A phenylalanine on a short helix of cytochrome c, a heme protein that carries electrons, lay in the middle of the site for this 66-residue minibinder. The target came from Alphaproteobacteria. All structures and shifts in binding described here were computed, and none was measured.

The target sequence was: MLKLHLRTVPVGASLLCAAIAQAQPAAPAPENAPFEVEQVFAGTCGFCHSDGGRAAGKGPQLMNSPRDDDFLRNRIKLGKQGAMPAFDGAFTDAQIDLIVKYIRALKPREG

The binder began as: SNNDKALDALVDWELRKAKELSRKKGIDTSKFMRDLEKARKMRSMKAFIETNMAHPEIMKEVVKLQ

In silico complex, binder last:
């Protein structure tokens, strides 16, 4: 014998038009968290590429690099043995493109 | 390997910055530091980068320290 437990809920039949202020999903999908490229660069690349990439350190200056974008993308992806780690397992191709765009937008600090 | 040495150096560098932020600004960096040590134990550059991305308020302060 199957017993269905029906919970009686008092029904306030209020046919209010749906408020336009619907609750939006609270957050973007976790996989799509913002890629704050300046912050990522500072925490990852800035150890070797000093001053946000404006100066040399353990690695070369990136501001005004004479290398083309394909070279920069490939160097970030594959690294250089003994000099630079490979990031193809850690950044997506889209994220590497954002890093290259950050590098190309570098300008001297004012002052 | 090259990536292993780089991971150790990056984690150490960010641990020093986290301690500086805690000392100078009173920011609670304890979870960030635990996550950095986890990435080091995992030998994972990806976990290191994901740790940075998961702590944007700390990373804003790291940018200011440069």
């Amino acid at each position: 014998m199957l017993k269905l437990h029906l919970r009686t809920v008092p029904v306030g039949a209020s046919l209010l038009c749906a408020a336009i202020a619907q609750a939006q999903p609270a957050a973007p999908a976790p996989e799509n968290a913002p890629f704050e490229v300046e912050q990522v660069f500072a925490g990852t690349c800035g150890f070797c590429h000093s001053d946000g990439g404006r100066a040399a350190g353990k690695g070369p200056q990136l501001m005004n690099s004479p290398r083309d974008d394909d070279f920069l993308r490939n160097r970030i992806k594959l690294g250089k043995q003994g000099a630079m780690p490979a990031f193809d397992g850690a950044f997506t191709d889209a994220q590497i493109d954002l890093i290259v765009k950050y590098i190309r937008a570098l300008k001297p600090r004012e002052g | 390997s090259n990536n292993d040495k780089a991971l150790d150096a990056l984690v150490d560098w960010e641990l020093r910055k986290a301690k500086e932020l805690s000392r100078k600004k009173g920011i609670d960096t304890s979870k960030f530091m635990r996550d950095l040590e986890k990435a080091r134990k995992m030998r994972s550059m990806k976990a290191f980068i994901e740790t940075n991305m998961a702590h944007p308020e700390i990373m804003k302060e790291v940018v200011k320290l440069q």

That target residue, Phe47, met Ala9, Leu10 and Trp13 on the binder's first helix. Beside it, the target's Ala42, Gly43, Thr44 and Gly46 formed a patch of small residues. The start of the binder's first helix reached the target loop around Pro85, its third helix lay against target Phe35, Phe87 and Phe91, and its fourth met target Glu38 and Gln39. A script chose the substitutions, and each candidate was made from and compared with the current lead, the best design up to that point.

The substitution p.Ala6Lys, applied to the binder's first helix, yielded a much tighter predicted binder. Alanine had rested on target Pro85. Lysine kept that contact and extended to target Ala83, hydrogen bonding to its backbone, while binder Asn2 gained a bond to the backbone of target Gly82. The longer side chain probably engaged more of this loop, and the candidate became the current lead.

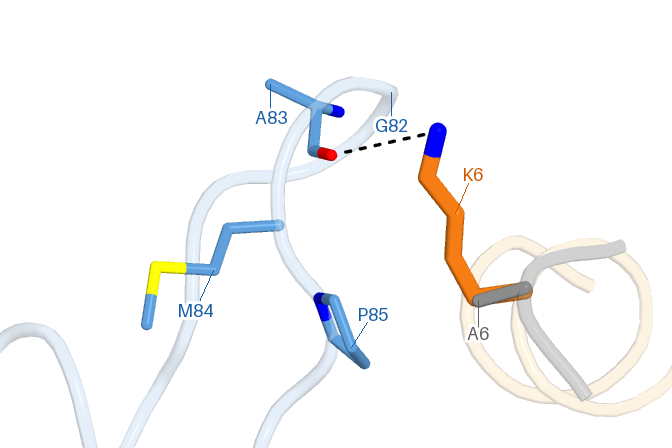
Binder p.Ala6Lys beside target Gly82, Ala83, Met84 and Pro85, with the old side chain gray, the new one orange and target residues blue. These views use one predicted model apiece and draw its polar contacts as dashes; the text goes by what most predictions agree on, which may be fewer bonds.

When the binder carried p.Pro56Asn, in its fourth helix, predicted affinity fell sharply. Proline had only grazed target Gln39, whereas asparagine settled against target Glu36. Elsewhere, binder Ile49 replaced Leu10 on target Thr44, and binder Gln66 left target Ala42. Proline restricts the backbone, and that stiffness may have helped position this helix.

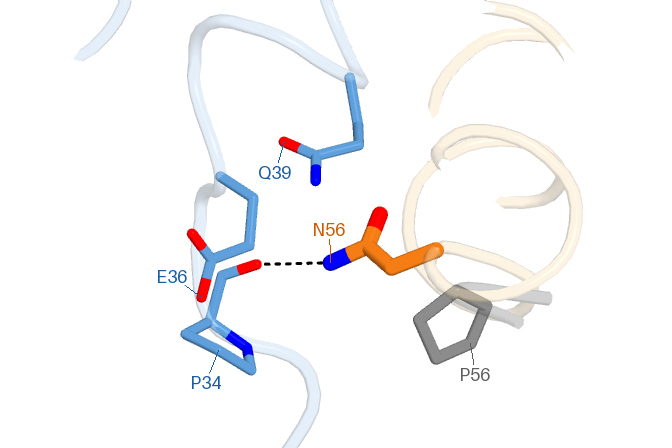
Binder p.Pro56Asn with target Pro34, Glu36 and Gln39.

In the p.Asn3Leu variant, modelled recognition of the target was far poorer than in the current lead. Near the start of the first helix, leucine still touched target Pro85, but asparagine's hydrogen bond to the backbone of target Ala86 vanished. Binder Asn2 also lost its hold on target Gln81, Gly82 and Met84. An amide apparently suited this exposed backbone better than a hydrocarbon of similar size.

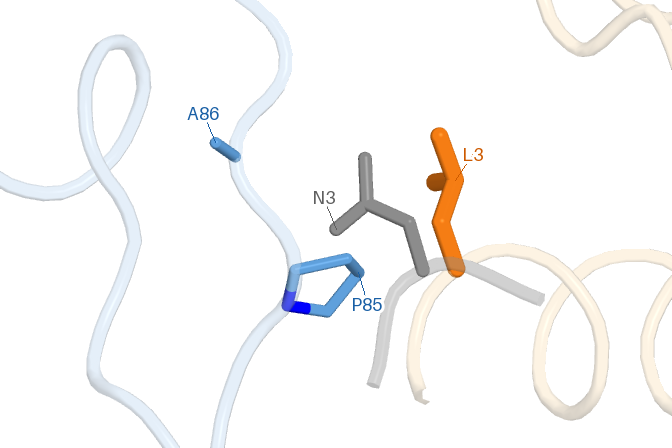
Binder p.Asn3Leu beside target Pro85 and Ala86.

Introducing p.Lys46Ile into the third helix produced a far looser binder in the prediction. Lysine had lain against target Ala90, but the isoleucine candidate could not be placed reliably on the target, so there were no trustworthy new contacts to explain the loss.

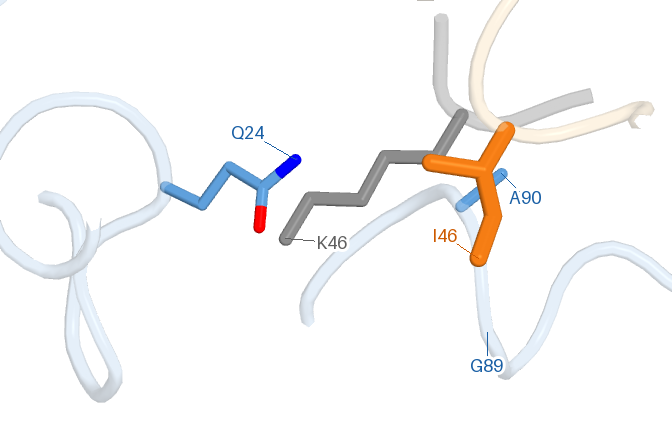
Binder p.Lys46Ile with target Gln24, Gly89 and Ala90.

With p.Asn52His in the third helix, the binder's computed affinity held about steady. Histidine leaned on target Gly43, which asparagine had scarcely reached. Binder Lys17 gained a hydrogen bond to the backbone of target Ala42, and binder Phe48 moved from target Gly43 to Thr44, but some packing on target Ala33 and Ala42 was lost. These changes may have cancelled out, and the substitution was not kept.

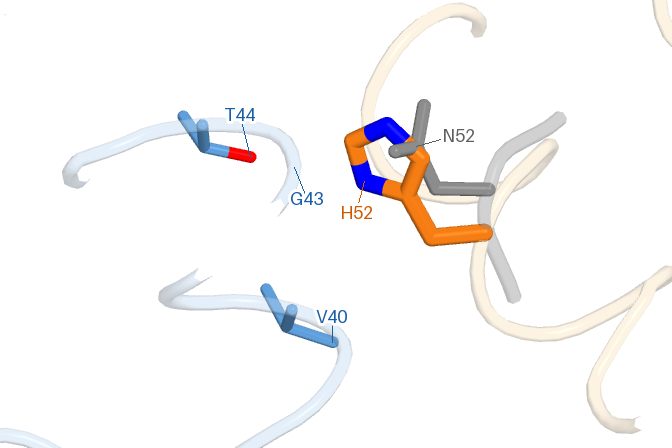
Binder p.Asn52His near target Val40, Gly43 and Thr44.

Recognition by the p.Trp13Leu variant was predicted to be much poorer. From the first helix, tryptophan's broad ring had covered target Ala42, Gly43, Gly46 and Phe47, while leucine reached only Phe47. Binder Ala9 and Leu10 lost contacts too. New interactions, including a hydrogen bond from binder Asn52 to the backbone of target Gly43, apparently did not compensate.

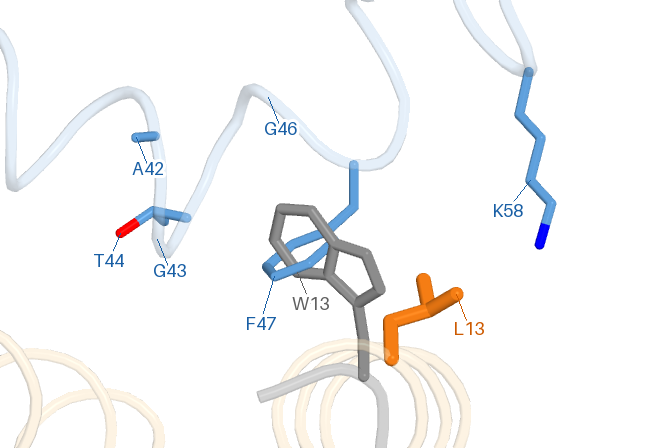
Binder p.Trp13Leu with target Ala42, Gly43, Gly46 and Phe47.

Placing p.Asn3Ile in the first helix gave a looser predicted binder. Isoleucine made no lasting contact with the target, giving up both the packing on Pro85 and the bond to Ala86. As with leucine here, binder Asn2 came away from the target loop, suggesting that the neighbouring asparagines worked together.

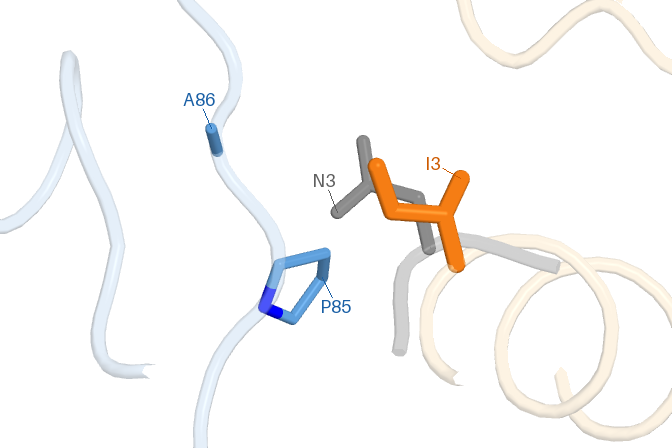
Binder p.Asn3Ile beside target Pro85 and Ala86.

When the binder carried p.Trp13Asp, its predicted affinity stayed about level. Aspartate, like leucine, retained only target Phe47 from tryptophan's footprint. Binder Ile49 and Met53 picked up target Thr44 and Val40 respectively, while binder Asn2 and Lys6 shed some loop contacts. Lost ring coverage alone therefore could not explain leucine's result, and the contacts left it unclear why aspartate was tolerated. Tryptophan stayed.

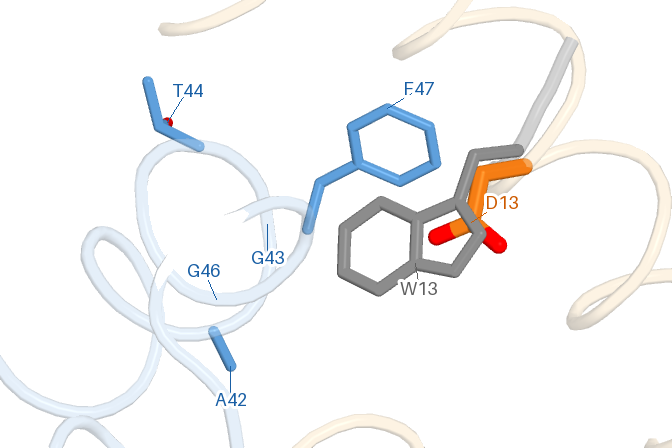
Binder p.Trp13Asp with target Ala42, Gly43, Gly46 and Phe47.

In the p.Phe48Thr variant, computed recognition was far poorer than in the current lead. This third-helix phenylalanine had rested on target Gly43, whose lack of a side chain lets a ring approach closely. No dependable bound arrangement emerged with threonine. Its smaller size or weaker preference for helices might have mattered, but the contacts could not settle that.

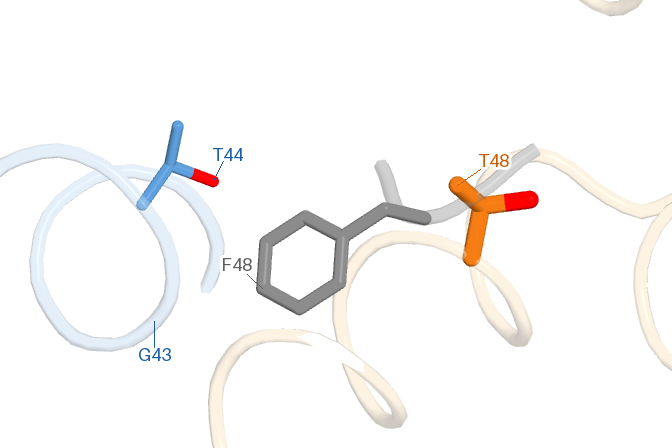
Binder p.Phe48Thr near target Gly43 and Thr44.

The substitution p.Asn52Gln, applied to the third helix, yielded a tighter predicted binder. Where asparagine had only brushed target Gly43, glutamine packed against it and hydrogen bonded to target Thr44. Binder Phe48 again shifted from target Gly43 to Thr44. Histidine had produced similar packing without a gain, so an amide with extra reach seemed the better fit. This candidate, also carrying Lys6, became the current lead.

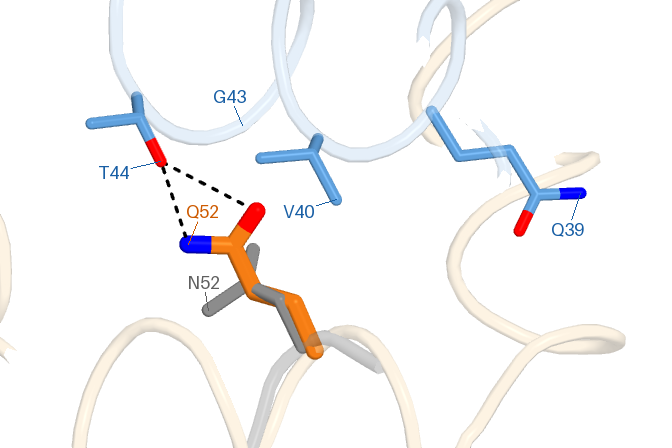
Binder p.Asn52Gln with target Gln39, Val40, Gly43 and Thr44.

With p.Pro56Leu in the fourth helix, expected affinity fell. Leucine exchanged proline's faint touch on target Gln39 for contact with target Glu36. Binder Lys60 reached target Gln39, but binder Met53 left target Ala33 and binder Val62 left target Ala42. Polar and nonpolar replacements had now both lost ground, consistent with a structural role for proline.

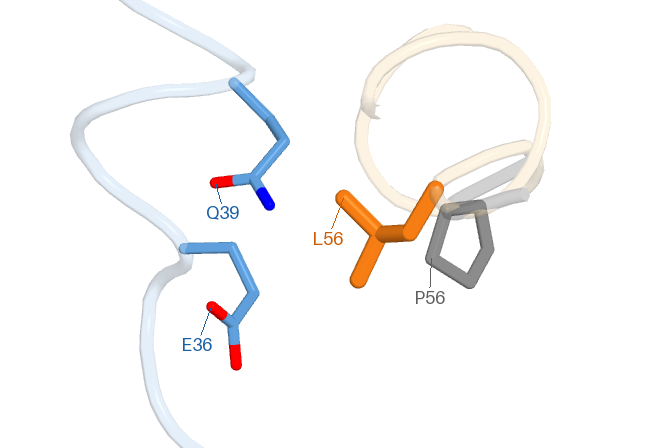
Binder p.Pro56Leu beside target Glu36 and Gln39.

In the p.Met53Ile variant, predicted recognition roughly equalled that of the current lead. From the third helix, isoleucine preserved methionine's contacts with target Ala33 and Phe35 and added target Ala29, while binder Val62 lost target Ala42. This nonpolar patch seemed to accept either hydrophobic shape, and methionine was retained.

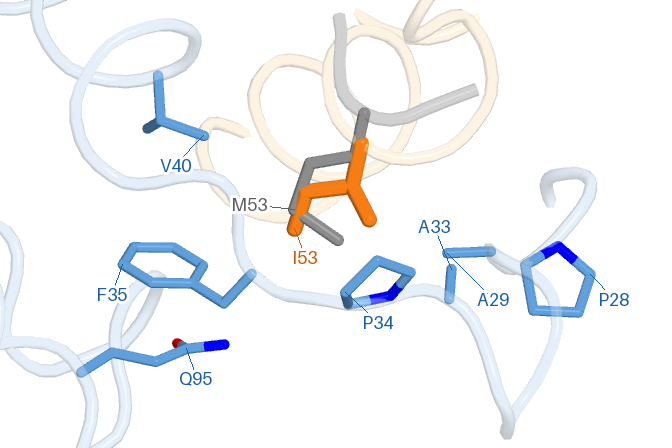
Binder p.Met53Ile with target Ala29, Ala33 and Phe35.

Applying p.Trp13Tyr yielded a binder modelled as about equivalent to the current lead. Tyrosine covered target Gly43, Gly46 and Phe47 as tryptophan had, and added a hydrogen bond to the backbone of target Ala42. Another flat ring evidently fitted, but the extra bond brought no net gain, perhaps because packing was lost elsewhere. The substitution was not carried forward.

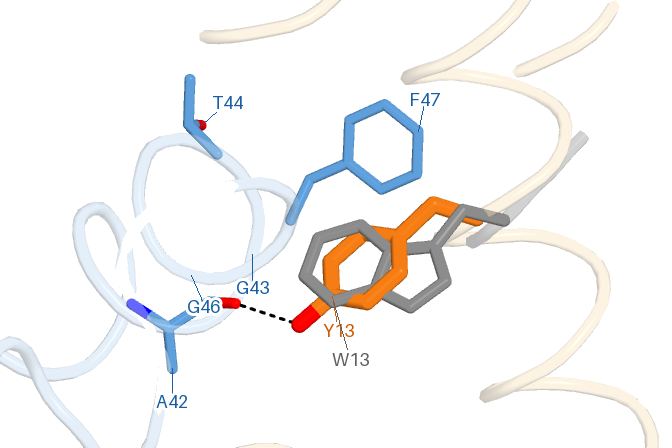
Binder p.Trp13Tyr with target Ala42, Gly43, Gly46 and Phe47.

When the binder carried p.Lys6Met, its computed affinity was about unchanged. Methionine gave up lysine's packing and hydrogen bond at target Ala83, kept target Pro85 and reached target Phe47. Binder Asn2 also lost its bond to target Met84. Neither lysine's charge nor its bond thus seemed essential if a long side chain found other packing. Lysine remained in place.

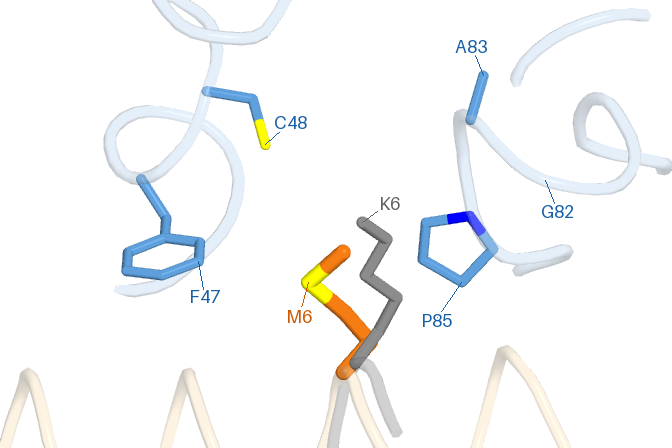
Binder p.Lys6Met near target Phe47, Ala83 and Pro85.

Recognition in the p.Leu10Ala variant was predicted to be far poorer. Leucine had spanned target Thr44 and Phe47 from the first helix, whereas alanine maintained no contact. Binder Met45, Phe48 and Val62 lost packing as well. Cutting the side chain back to a methyl group probably left a gap at the centre of the interface.

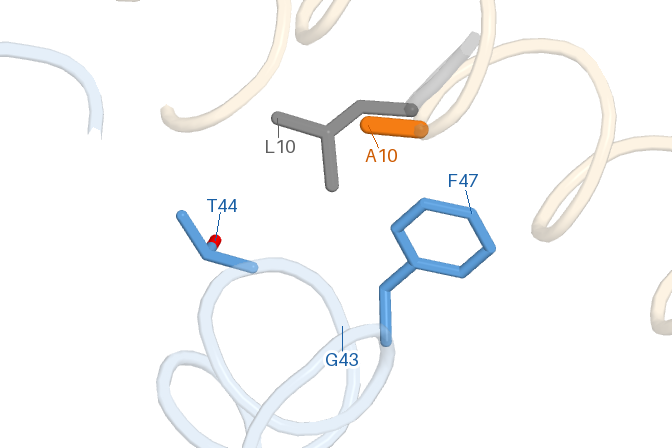
Binder p.Leu10Ala with target Gly43, Thr44 and Phe47.

The substitution p.Trp13Ile made for a looser binder in the prediction. Isoleucine held target Phe47 but uncovered target Gly43 and Gly46. Binder Ala9 also slipped off target Phe47, as it had with leucine but not with aspartate or tyrosine. Branched hydrocarbons here may have disturbed how the first helix sat on the target.

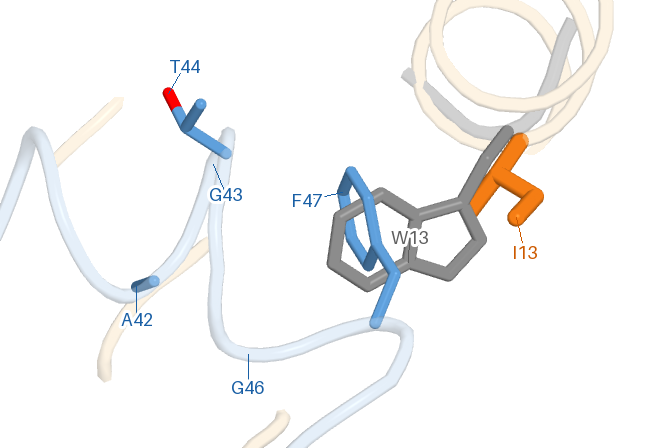
Binder p.Trp13Ile with target Gly43, Gly46 and Phe47.

With p.Glu14Ala in the first helix, predicted affinity held roughly steady. Glutamate had touched target Gly43, and alanine had no persistent partner. Meanwhile binder Asn2 regained its bond to target Gly82, and binder Met53 traded target Ala33 for Val40. The glutamate contact looked dispensable, though the current lead stayed as it was.

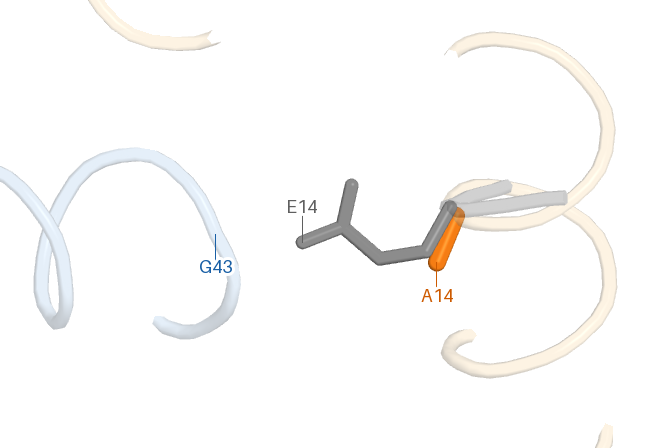
Binder p.Glu14Ala beside target Gly43.

In the p.Glu14Met variant, modelled recognition was on a par with the current lead. Methionine took over the contact with target Gly43, suggesting that charge mattered little here, and it was not adopted. Binder Phe48 lost its packing on target Thr44 and binder Gln52 lost its hydrogen bond there, which cautioned against crediting glutamine's earlier gain to that bond alone.

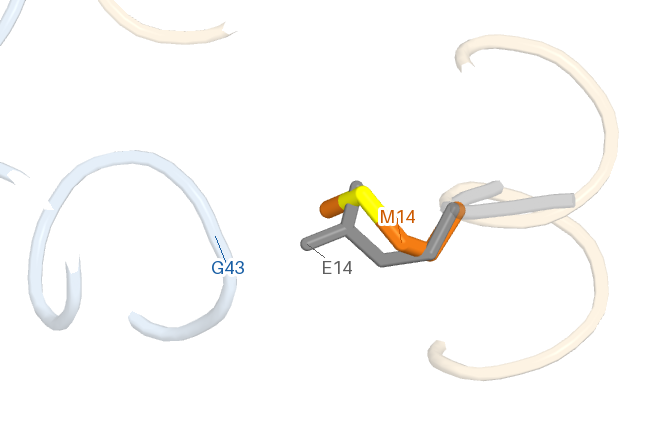
Binder p.Glu14Met beside target Gly43.

Introducing p.Asn3Trp yielded a looser predicted binder. Tryptophan kept target Pro85 and reached target Phe87, but forfeited the hydrogen bond to target Ala86. Binder Asn2 and Lys6 also lost their bonds to the backbone of target Met84 and Ala83. Added nonpolar contact apparently could not replace this polar network.

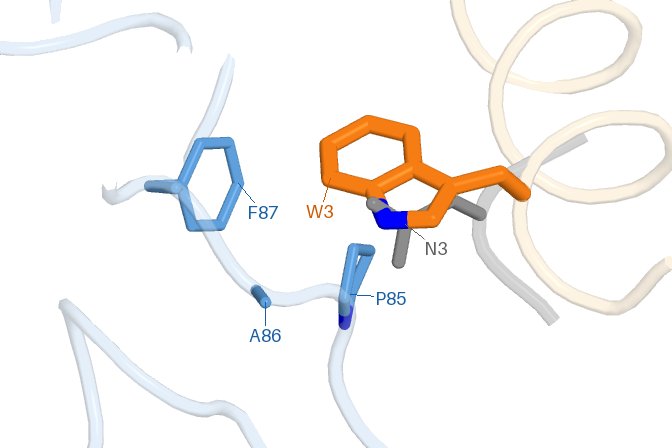
Binder p.Asn3Trp with target Pro85, Ala86 and Phe87.

The best design overall combined p.Ala6Lys with p.Asn52Gln. It was predicted to bind far better than the starting design, and its interface was modelled with confidence.

Its sequence was: SNNDKKLDALVDWELRKAKELSRKKGIDTSKFMRDLEKARKMRSMKAFIETQMAHPEIMKEVVKLQ

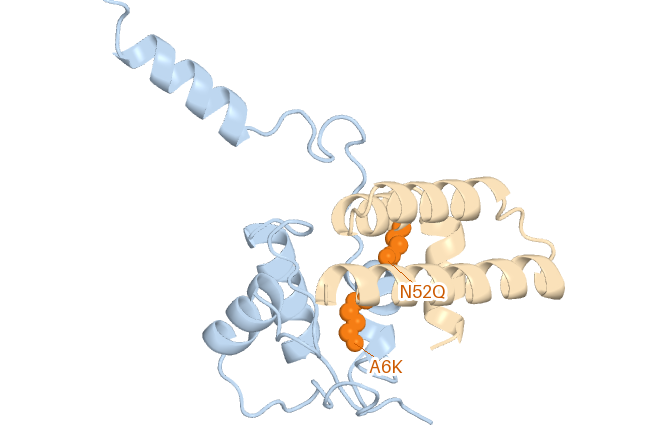
The whole final complex, with the target pale blue, the binder pale orange and the side chains from p.Ala6Lys and p.Asn52Gln as orange spheres.

Taken together, the predictions favored a binder that paired central hydrophobic packing with polar contacts to the target loop from Gly82 to Ala86. At that loop, they favored asparagine at binder position 3, bonding to the backbone alongside Asn2, and a long side chain, lysine or methionine, at position 6. Over target Gly43, Thr44 and Phe47, they favored the bulk of binder Leu10 and Phe48 and the reach of Gln52. Binder position 13 accepted tryptophan, tyrosine or, less explicably, aspartate. Position 14 was permissive, and position 53 took methionine or isoleucine against target Phe35.

The binder changes to avoid, by the same predictions, were hydrophobic replacements for Asn3, leucine or isoleucine at position 13, and shrinking Leu10 or Phe48. Pro56 was best left alone despite its slight contact with the target, as was Lys46, on the thinner evidence of a single replacement.